Engineer: The target is a bacterial inorganic pyrophosphatase, or one domain of it: MTTKAQLDYCQNCRLLIGQRVTVTVTRPLGSVHPKHSDLRYYVNYGHVKGFVGGDGDWQDAYVLGVEQPVQSFTGRVIAVVVRRNDVETKLVVAPEGAHFPKRQIARTVHFQEKYFDHIILTE

The starting binder is a nanobody: QVQLVESGGGLVRTGGSLRLSCAASGSLNEDHLMKWYRQAPGLQREWIATIDIKGNVYYASSVEGRFTGSRENEETVYLYLNNLEPEDTAVYYCEVKDYSEEGSYWGQGTQVTVSS

Computed backbone of the complex, before any changes:
């Protein structure tokens, strides 16, 4: 089911929940994926420098609660999207003090996560 | 636009050590990650280590404790392979991932062969 590497990586990402991070936005809200023209980003999406994922790249992150395209955003990690058939996870980052129920998070990231078997962890 | 040259591979006995190097054609910056991969015959390429511009090193669990990465300067990184085992036999590749131009650049690879 889940490999040891996946379990270790998942645990490390869960420890980030509650931490303040800065997301460098590489897919601004409204942009279209350069290689998948049917994929439009309904949130700002990018990565957090200083944290690497299971593929060795900087850790990917969704930015929720920012209704315009931005180049960067500093906020709190409120969730982790775990893809069960992959070592890849995604952080979910939101403005300090903003409340996002798990169902709202799920709806917001659905545009990309609908292609993967995944769960969302809020703690 | 970035050219990469790996070196330092060779034939060693089980338990031996090697130092691999990867040299970039120009100075890298905070938008670049230098990454080490390996590929054994018939297998998929495996990420093994990442080195950022500040010299922080991140390891895959499969090599943590045996392999050590380091950065000499803005152009060159090393990968120290210790306590080598036959299953470490592979072509070792360097990649530079450029986040500003959203590109990847690869070297030609350097062969590491570990004999019993």
């Amino acid at each position: 089911m889940t490999t040891k590497a996946q379990l270790d990586y998942c645990q490390n990402c869960r420890l980030l929940i509650g931490q303040r991070v800065t997301v460098t936005v590489t897919r601004p809200l409204g942009s279209v994926h350069p290689k998948h023209s049917d994929l439009r980003y309904y949130v700002n999406y990018g990565h957090v420098k200083g944290f690497v994922g299971g593929d060795g790249d900087w850790q990917d992150a969704y930015v929720l609660g920012v209704e315009q395209p931005v180049q960067s955003f500093t906020g709190r990690v409120i969730a982790v999207v775990v893809r069960r058939n992959d070592v890849e996870t995604k952080l979910v980052v939101a403005p300090e003090g903003a409340h996002f129920p798990k169902r709202q998070i799920a709806r917001t990231v659905h545009f990309q996560e609908k292609y993967f078997d995944h769960i969302i962890l809020t703690e | 636009q970035v050219q990469l040259v790996e070196s330092g591979g060779g034939l060693v006995r089980t338990g031996g050590s090697l130092r691999l190097s990867c040299a970039a054609s120009g100075s890298l910056n905070e938008d670049h990650l230098m990454k080490w991969y390996r590929q054994a015959p018939g297998l998929q390429r495996e990420w093994i280590a990442t080195i950022d511009i500040k010299g922080n090193v991140y390891y895959a669990s499969s090599v943590e404790g045996r392999f050590t990465g380091s950065r000499e300067n803005e152009e060159t990184v090393y990968l120290y392979l210790n306590n080598l085992e036959p299953e470490d036999t592979a072509v070792y590749y360097c990649e530079v991932k450029d986040y500003s131009e959203e590109g990847s650049y690869w070297g030609q690879g350097t062969q590491v062969t570990v004999s019993s």

Where does it sit?

Analyst: Mostly on target loops, around Thr26 and Arg27, His33 to Lys35, and His47 to Trp58. Numbering runs sequentially along each chain, without an antibody scheme. All structures are predicted, and every outcome comes from comparing computed interfaces, not from measurement.

Engineer: What comes of phenylalanine in place of Tyr99, isoleucine in place of Ser100 and aspartate in place of Glu102, all in the binder's CDR3?

Analyst: The modelled interaction gets stronger, and this becomes the baseline for further mutations. Phe99 gives up a hydrogen bond to the target's Trp58 backbone but packs against its His47, Asp57 and Trp58. Ile100 reaches target Thr26, where serine had no stable partner, and both new residues form backbone hydrogen bonds with target Arg27. Asp102 trades a salt bridge to that arginine for hydrogen bonds with target His33 and Lys35. The loop seems better seated, though no single mutation can take the credit.

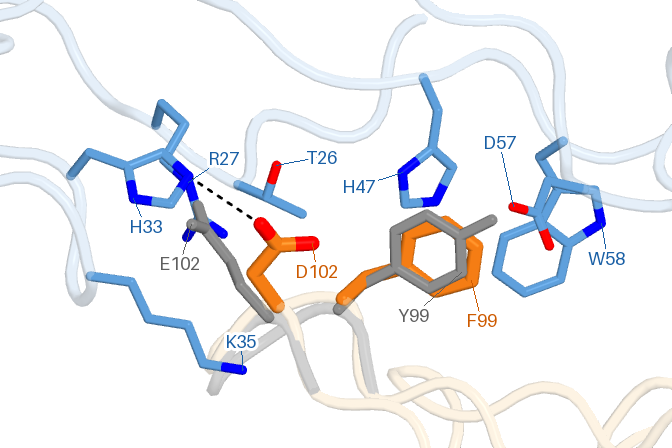
Phenylalanine in place of Tyr99 and aspartate in place of Glu102, with old side chains gray and overlaid on the new pose, new ones orange, and target residues including Arg27, His33 and Trp58 blue. Dashes in these pictures mark polar contacts in a single prediction; the text goes by what most predictions agree on, which may be fewer bonds.

Engineer: How about phenylalanine in place of Tyr58, glutamate in place of Asp102 and alanine in place of Gly103?

Analyst: That design is a poorer predicted binder. In CDR2, Phe58 still rests on target Gly50 and Val52, while Ala103 finds no lasting partner. Glu102 returns to target Arg27, leaving His33 and Lys35, and binder residues 99 and 100 lose their backbone bonds. The longer acid may pull CDR3 out of position.

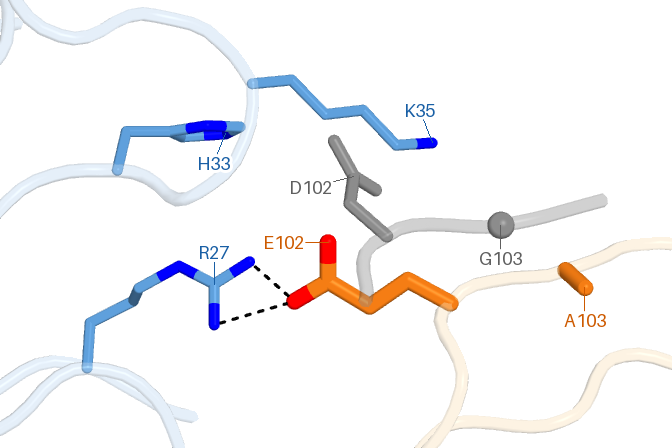
Glutamate in place of Asp102 and alanine in place of Gly103, with target Arg27, His33 and Lys35.

Engineer: And aspartate in place of Glu30, glutamate in place of Lys54 and methionine in place of Ile100?

Analyst: Predicted binding is about the same, so the baseline stays. Asp30 in CDR1 keeps the backbone bond to target Lys49 and adds a salt bridge. Methionine reproduces isoleucine's contacts, and position 54 in CDR2 engages nothing with either charge.

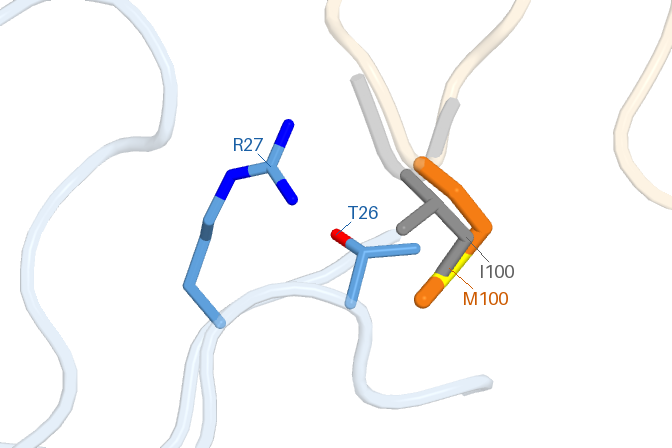
Methionine in place of Ile100, with target Thr26 and Arg27.

Engineer: What about phenylalanine in place of Leu33, asparagine in place of Asp52 and glutamate in place of Tyr58?

Analyst: The calculation strongly disfavors it and gives no reliable pose. Leu33 in CDR1 lay against target Asp57 and Trp58, while Asp52 in CDR2 only grazed that tryptophan. Phenylalanine may crowd this spot, and glutamate probably suits the nonpolar patch under binder Tyr58 poorly.

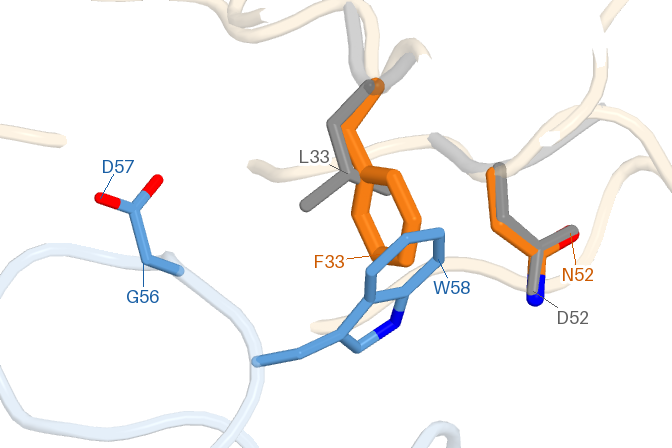
Phenylalanine in place of Leu33 and asparagine in place of Asp52, overlaid on the baseline pose by target Asp57 and Trp58.

Engineer: Suppose we put tyrosine in place of Phe99 and asparagine in place of Asp102.

Analyst: The pair is predicted to impair binding. Tyr99 regains its bond to the target's Trp58 backbone, but both backbone bonds to target Arg27 disappear. Asn102 merely brushes the loop that aspartate held, hinting that charge matters there as well as length.

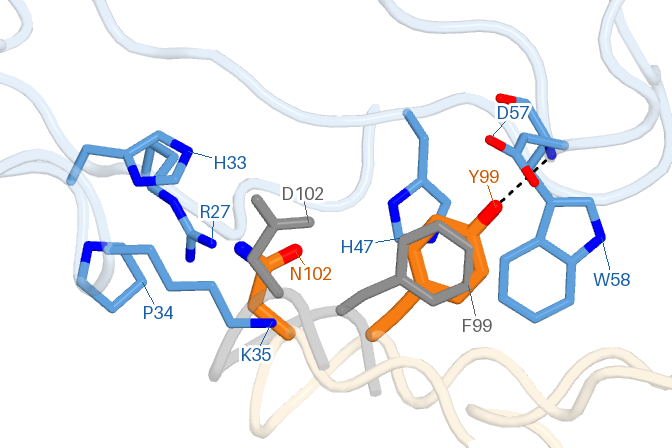
Tyrosine in place of Phe99 and asparagine in place of Asp102, with target Arg27, His33 and Trp58.

Engineer: What do asparagine in place of the binder's Lys35 and methionine in place of Tyr58 do?

Analyst: They make a much poorer predicted binder, with no dependable placement. That CDR1 lysine bonded to the target's Asp55 backbone, lay against Gly56 and paired with Asp57. Short, neutral asparagine is unlikely to do all three, although losing the ring at binder position 58 may also count.

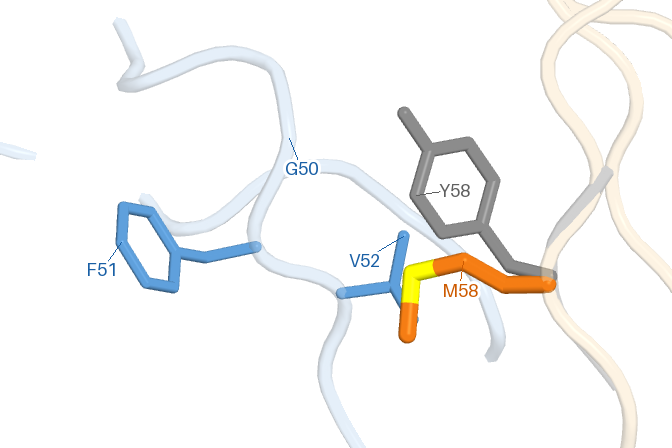
Methionine in place of Tyr58, overlaid on the baseline pose by target Gly50, Phe51 and Val52.

Engineer: Consider glycine in place of Asp52 and serine in place of Asp102.

Analyst: The modelled interaction gets weaker. Position 52 still just skims target Trp58. Ser102 keeps the backbone bond to target Lys35 but loses His33, a plausible cause. New contacts from binder Tyr37 and Tyr58 do not make up the difference.

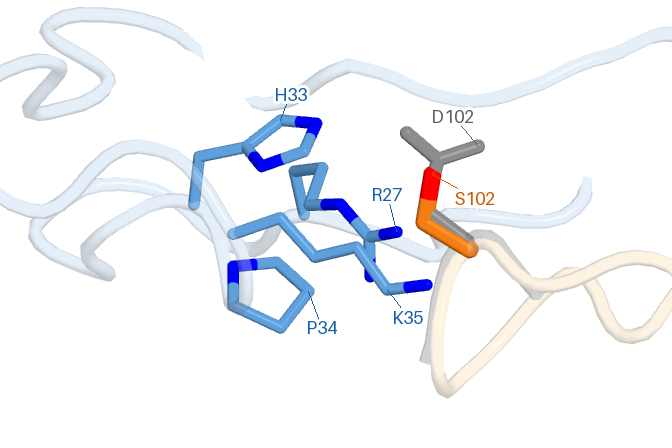
Serine in place of Asp102, with target Arg27, His33, Pro34 and Lys35.

Engineer: And valine in place of Asp31, with methionine in place of Ile100?

Analyst: That is predicted to bind far worse, and its pose is uncertain. Methionine was tolerated earlier, so suspicion falls on valine. Yet Asp31 has no stable target contact in the baseline, so the contacts don't explain the loss.

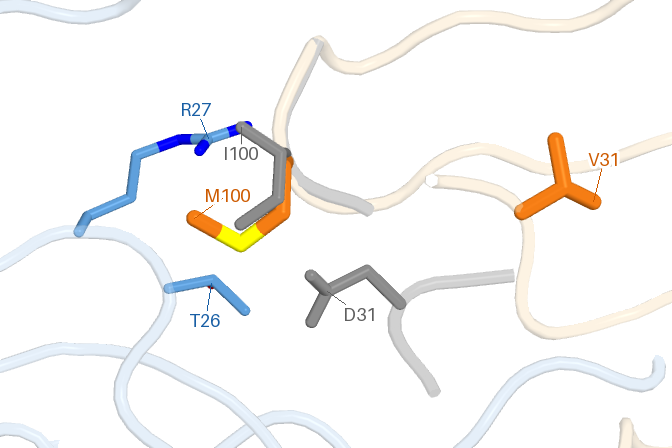
Methionine in place of Ile100 and valine in place of Asp31, with target Thr26 and Arg27.

Engineer: What follows from alanine in place of Glu30, asparagine in place of Ile100 and tyrosine in place of Glu101?

Analyst: The design is disfavored by the calculation. Ala30 loses the backbone bond to target Lys49. Polar Asn100 still bonds to target Arg27 but no longer covers Thr26. Tyr101 leans on target Lys35, which glutamate hardly reached, apparently too little to offset those losses.

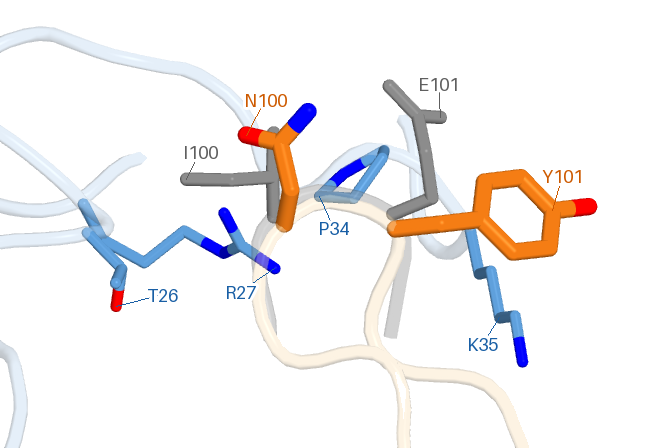
Asparagine in place of Ile100 and tyrosine in place of Glu101, with target Thr26, Arg27 and Lys35.

Engineer: Take arginine in place of Leu33, glutamate in place of Lys97 and serine in place of Asp102.

Analyst: Predicted binding is greatly impaired, leaving no trustworthy pose. Lys97 in CDR3 formed a salt bridge with target Asp57, which glutamate would probably repel. Leucine's nonpolar surface and aspartate's hold on target His33 are at stake too, so the blame cannot be assigned.

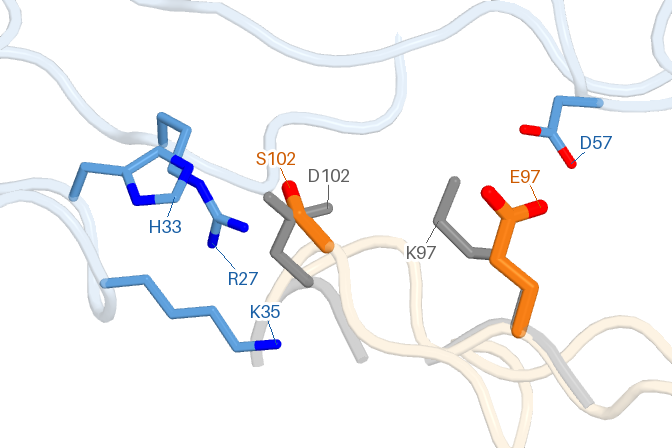
Serine in place of Asp102 and glutamate in place of Lys97, overlaid on the baseline pose by target His33 and Asp57.

Engineer: How does aspartate in place of Glu30 fare with serine in place of Phe99?

Analyst: The calculation has no real preference, and the baseline stays. Serine loses most of the ring's contacts, and binder Asp102 lets go of target His33. The salt bridge from Asp30 to target Lys49 may compensate, along with extra packing by binder Asp52, Tyr58 and Lys97.

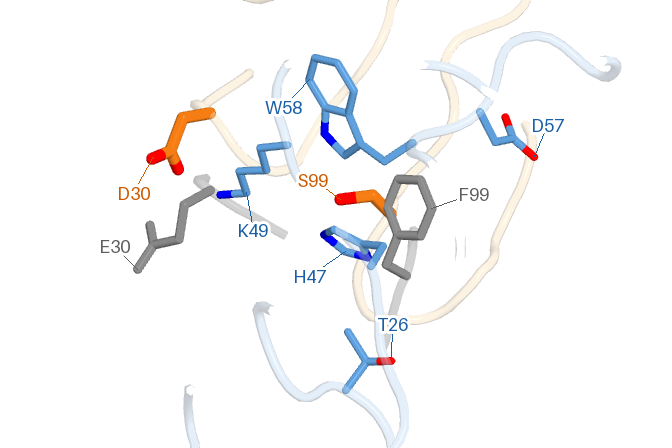
Serine in place of Phe99 and aspartate in place of Glu30, with target His47, Lys49 and Trp58.

Engineer: What about arginine in place of Lys97 and leucine in place of Glu101?

Analyst: This is a better predicted binder and becomes the baseline. Arg97 keeps the salt bridge to target Asp57 and also packs against it, perhaps thanks to its broad, flat guanidinium group. Leu101, like glutamate, only brushes the target. The contacts point to arginine, but the mutations are not tested separately.

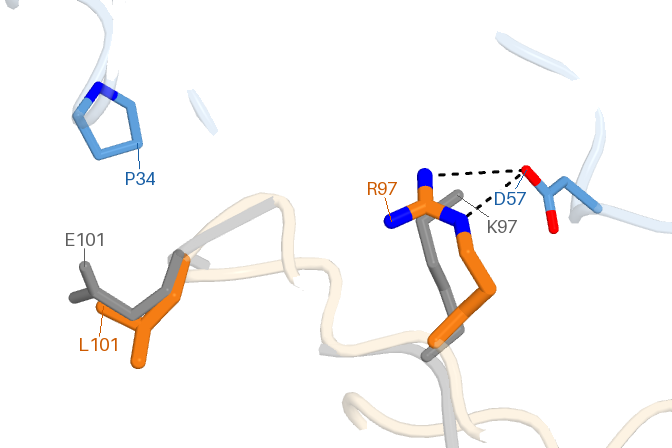
Leucine in place of Glu101 and arginine in place of Lys97, with target Pro34 and Asp57.

Engineer: And asparagine in place of Asp31, glutamate in place of Lys54 and aspartate in place of Gly103?

Analyst: The modelled interaction holds level, so none is kept. Asn31 and Glu54 have no lasting partners. Asp103 forms a salt bridge with target Lys35, which glycine only grazed. Other gains and losses may cancel it, among them the lost bond from binder Glu30 to target Lys49.

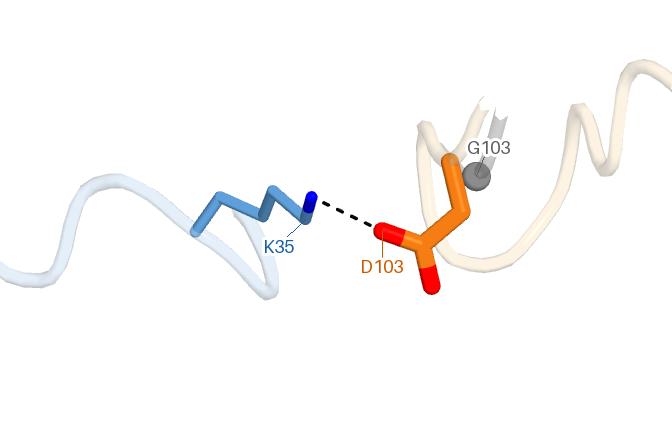
Aspartate in place of Gly103, with target Lys35.

Engineer: Suppose we use leucine in place of Phe99 and arginine in place of Gly103.

Analyst: Predicted binding hardly moves, and the baseline stands. Leucine makes the same contacts as phenylalanine, suggesting that an aliphatic side chain can also cover target His47, Asp57 and Trp58. Arg103 settles on no target residue.

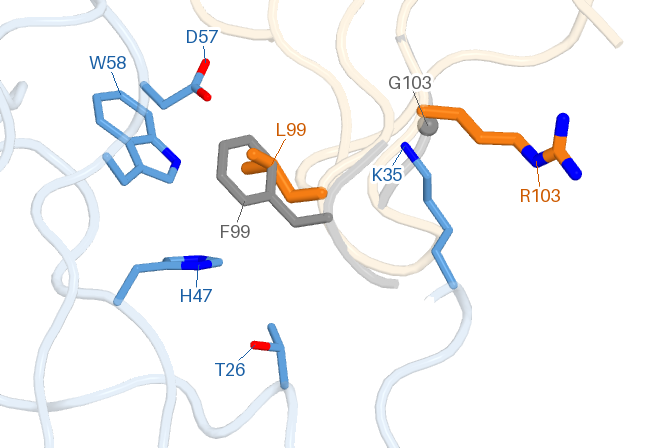
Leucine in place of Phe99 and arginine in place of Gly103, with target Lys35, His47 and Trp58.

Engineer: What happens with tryptophan in place of both Leu33 and Tyr58, and tyrosine in place of Asp102?

Analyst: The design is heavily disfavored by the calculation and cannot be placed with confidence. All three original residues touch the target directly, so larger rings may simply not fit.

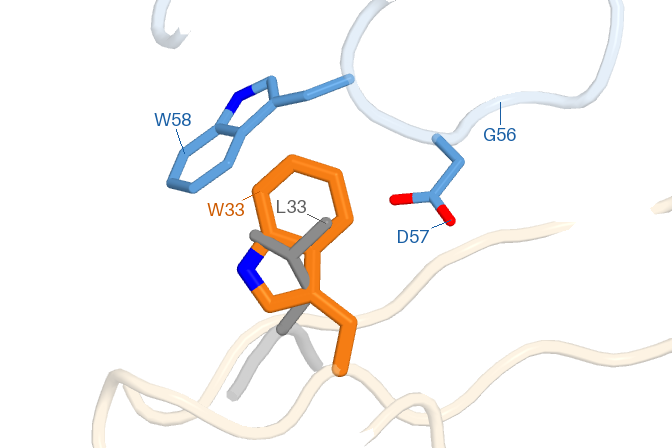
Tryptophan in place of Leu33, with target Gly56, Asp57 and Trp58.

Engineer: How about arginine in place of Glu30, glycine in place of Asp31 and glutamate in place of Tyr58?

Analyst: It is predicted to bind much worse, without a credible pose. CDR1 loses two acids and gains a positive charge near target Lys49, which could repel it. Glutamate also removes the ring that covered target Gly50 and Val52.

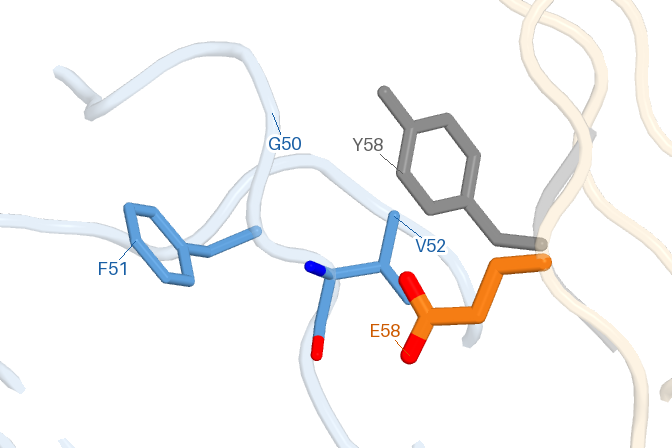
Glutamate in place of Tyr58, overlaid on the baseline pose by target Gly50, Phe51 and Val52.

Engineer: And tryptophan in place of Leu33, alanine in place of Ile100 and tyrosine in place of Leu101?

Analyst: The modelled interaction gets far weaker, and no clear pose emerges. Tryptophan may crowd target Asp57 and Trp58 where leucine fitted, and alanine offers target Thr26 less surface than isoleucine. Tyrosine's share is unknown.

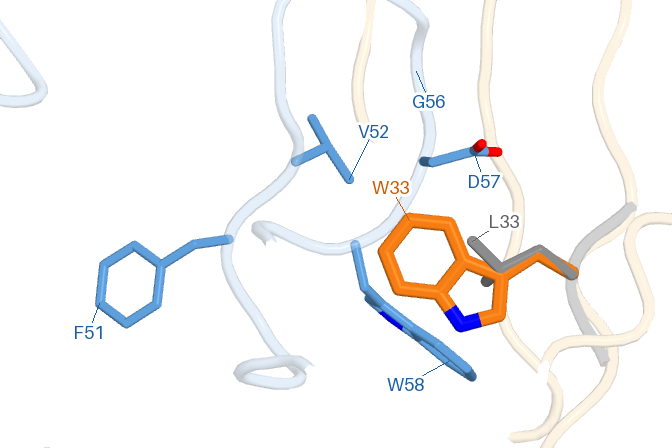
Tryptophan in place of Leu33, overlaid on the baseline pose by target Val52, Asp57 and Trp58.

Engineer: Consider glycine in place of Arg97, leucine in place of Phe99 and tryptophan in place of Asp102.

Analyst: That is a far poorer predicted binder. Trp102 spreads over target Arg27, His33, Pro34 and Tyr45, but Gly97 abandons target Asp57, Leu99 retains only target Trp58, and binder Lys35 loses its bond to target Asp55. Since leucine was tolerated before, the missing arginine is a likelier cause, though tryptophan could contribute.

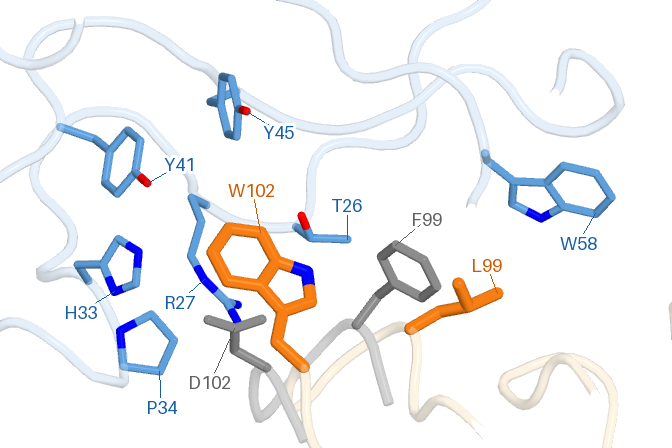
Tryptophan in place of Asp102 and leucine in place of Phe99, with target Arg27, His33, Tyr45 and Trp58.

Engineer: What do leucine in place of Asp52 and tyrosine in place of Leu101 do?

Analyst: They are predicted to impair binding severely. Leu52 now packs against target Trp58, and position 101 remains peripheral. Binder Asp31 gains a salt bridge to target Lys49, while binder Tyr58 swaps packing for a hydrogen bond at target Gly50. These contacts don't account for so large a drop.

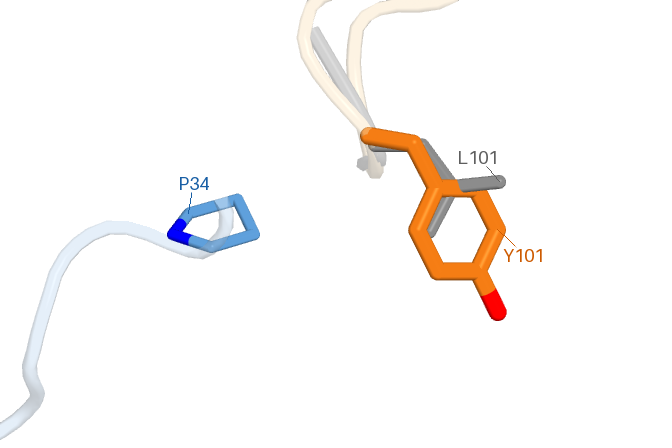
Tyrosine in place of Leu101, with target Pro34.

Engineer: Which design is best overall?

Analyst: The one carrying Arg97, Phe99, Ile100, Leu101 and Asp102. It has a confidently modelled interface and is predicted to bind far better than the start: QVQLVESGGGLVRTGGSLRLSCAASGSLNEDHLMKWYRQAPGLQREWIATIDIKGNVYYASSVEGRFTGSRENEETVYLYLNNLEPEDTAVYYCEVRDFILDGSYWGQGTQVTVSS

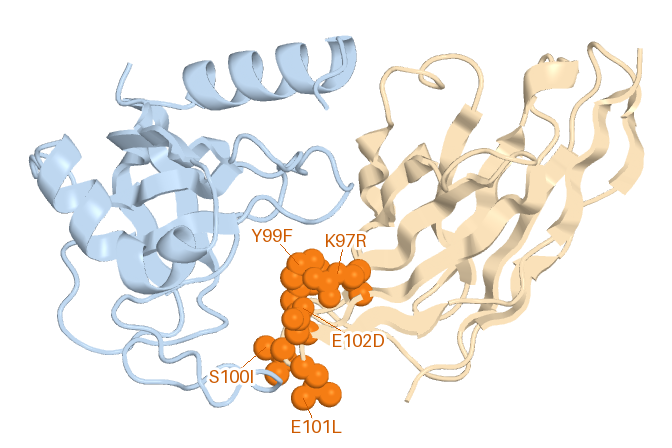
The whole final complex, with the target pale blue, the binder pale orange and side chains that differ from the start as orange spheres.

Engineer: So what does this target want from a binder?

Analyst: The predictions favor positive side chains at binder positions 35 and 97, both paired with target Asp57, while binder Trp47 and Thr50 hold the neighboring Asp55 and Gly56. Around that core they favor binder Leu33 against target Trp58, and binder Tyr58 over target Gly50 and Val52.

In CDR3 they favor nonpolar residues at 99 and 100, with backbone bonds to target Arg27. Phenylalanine or leucine serves at 99, though serine is tolerated alongside Asp30, and isoleucine or methionine can serve at 100. At 102 they prefer a short acid facing target His33 and Lys35.

They argue against losing either positive charge at 35 or 97, bulky or charged residues at 33, glutamate at 58, valine or glycine at 31, and tyrosine at 101, although each warning comes from combined mutations. Extra salt bridges at the rim bring no clear predicted gain.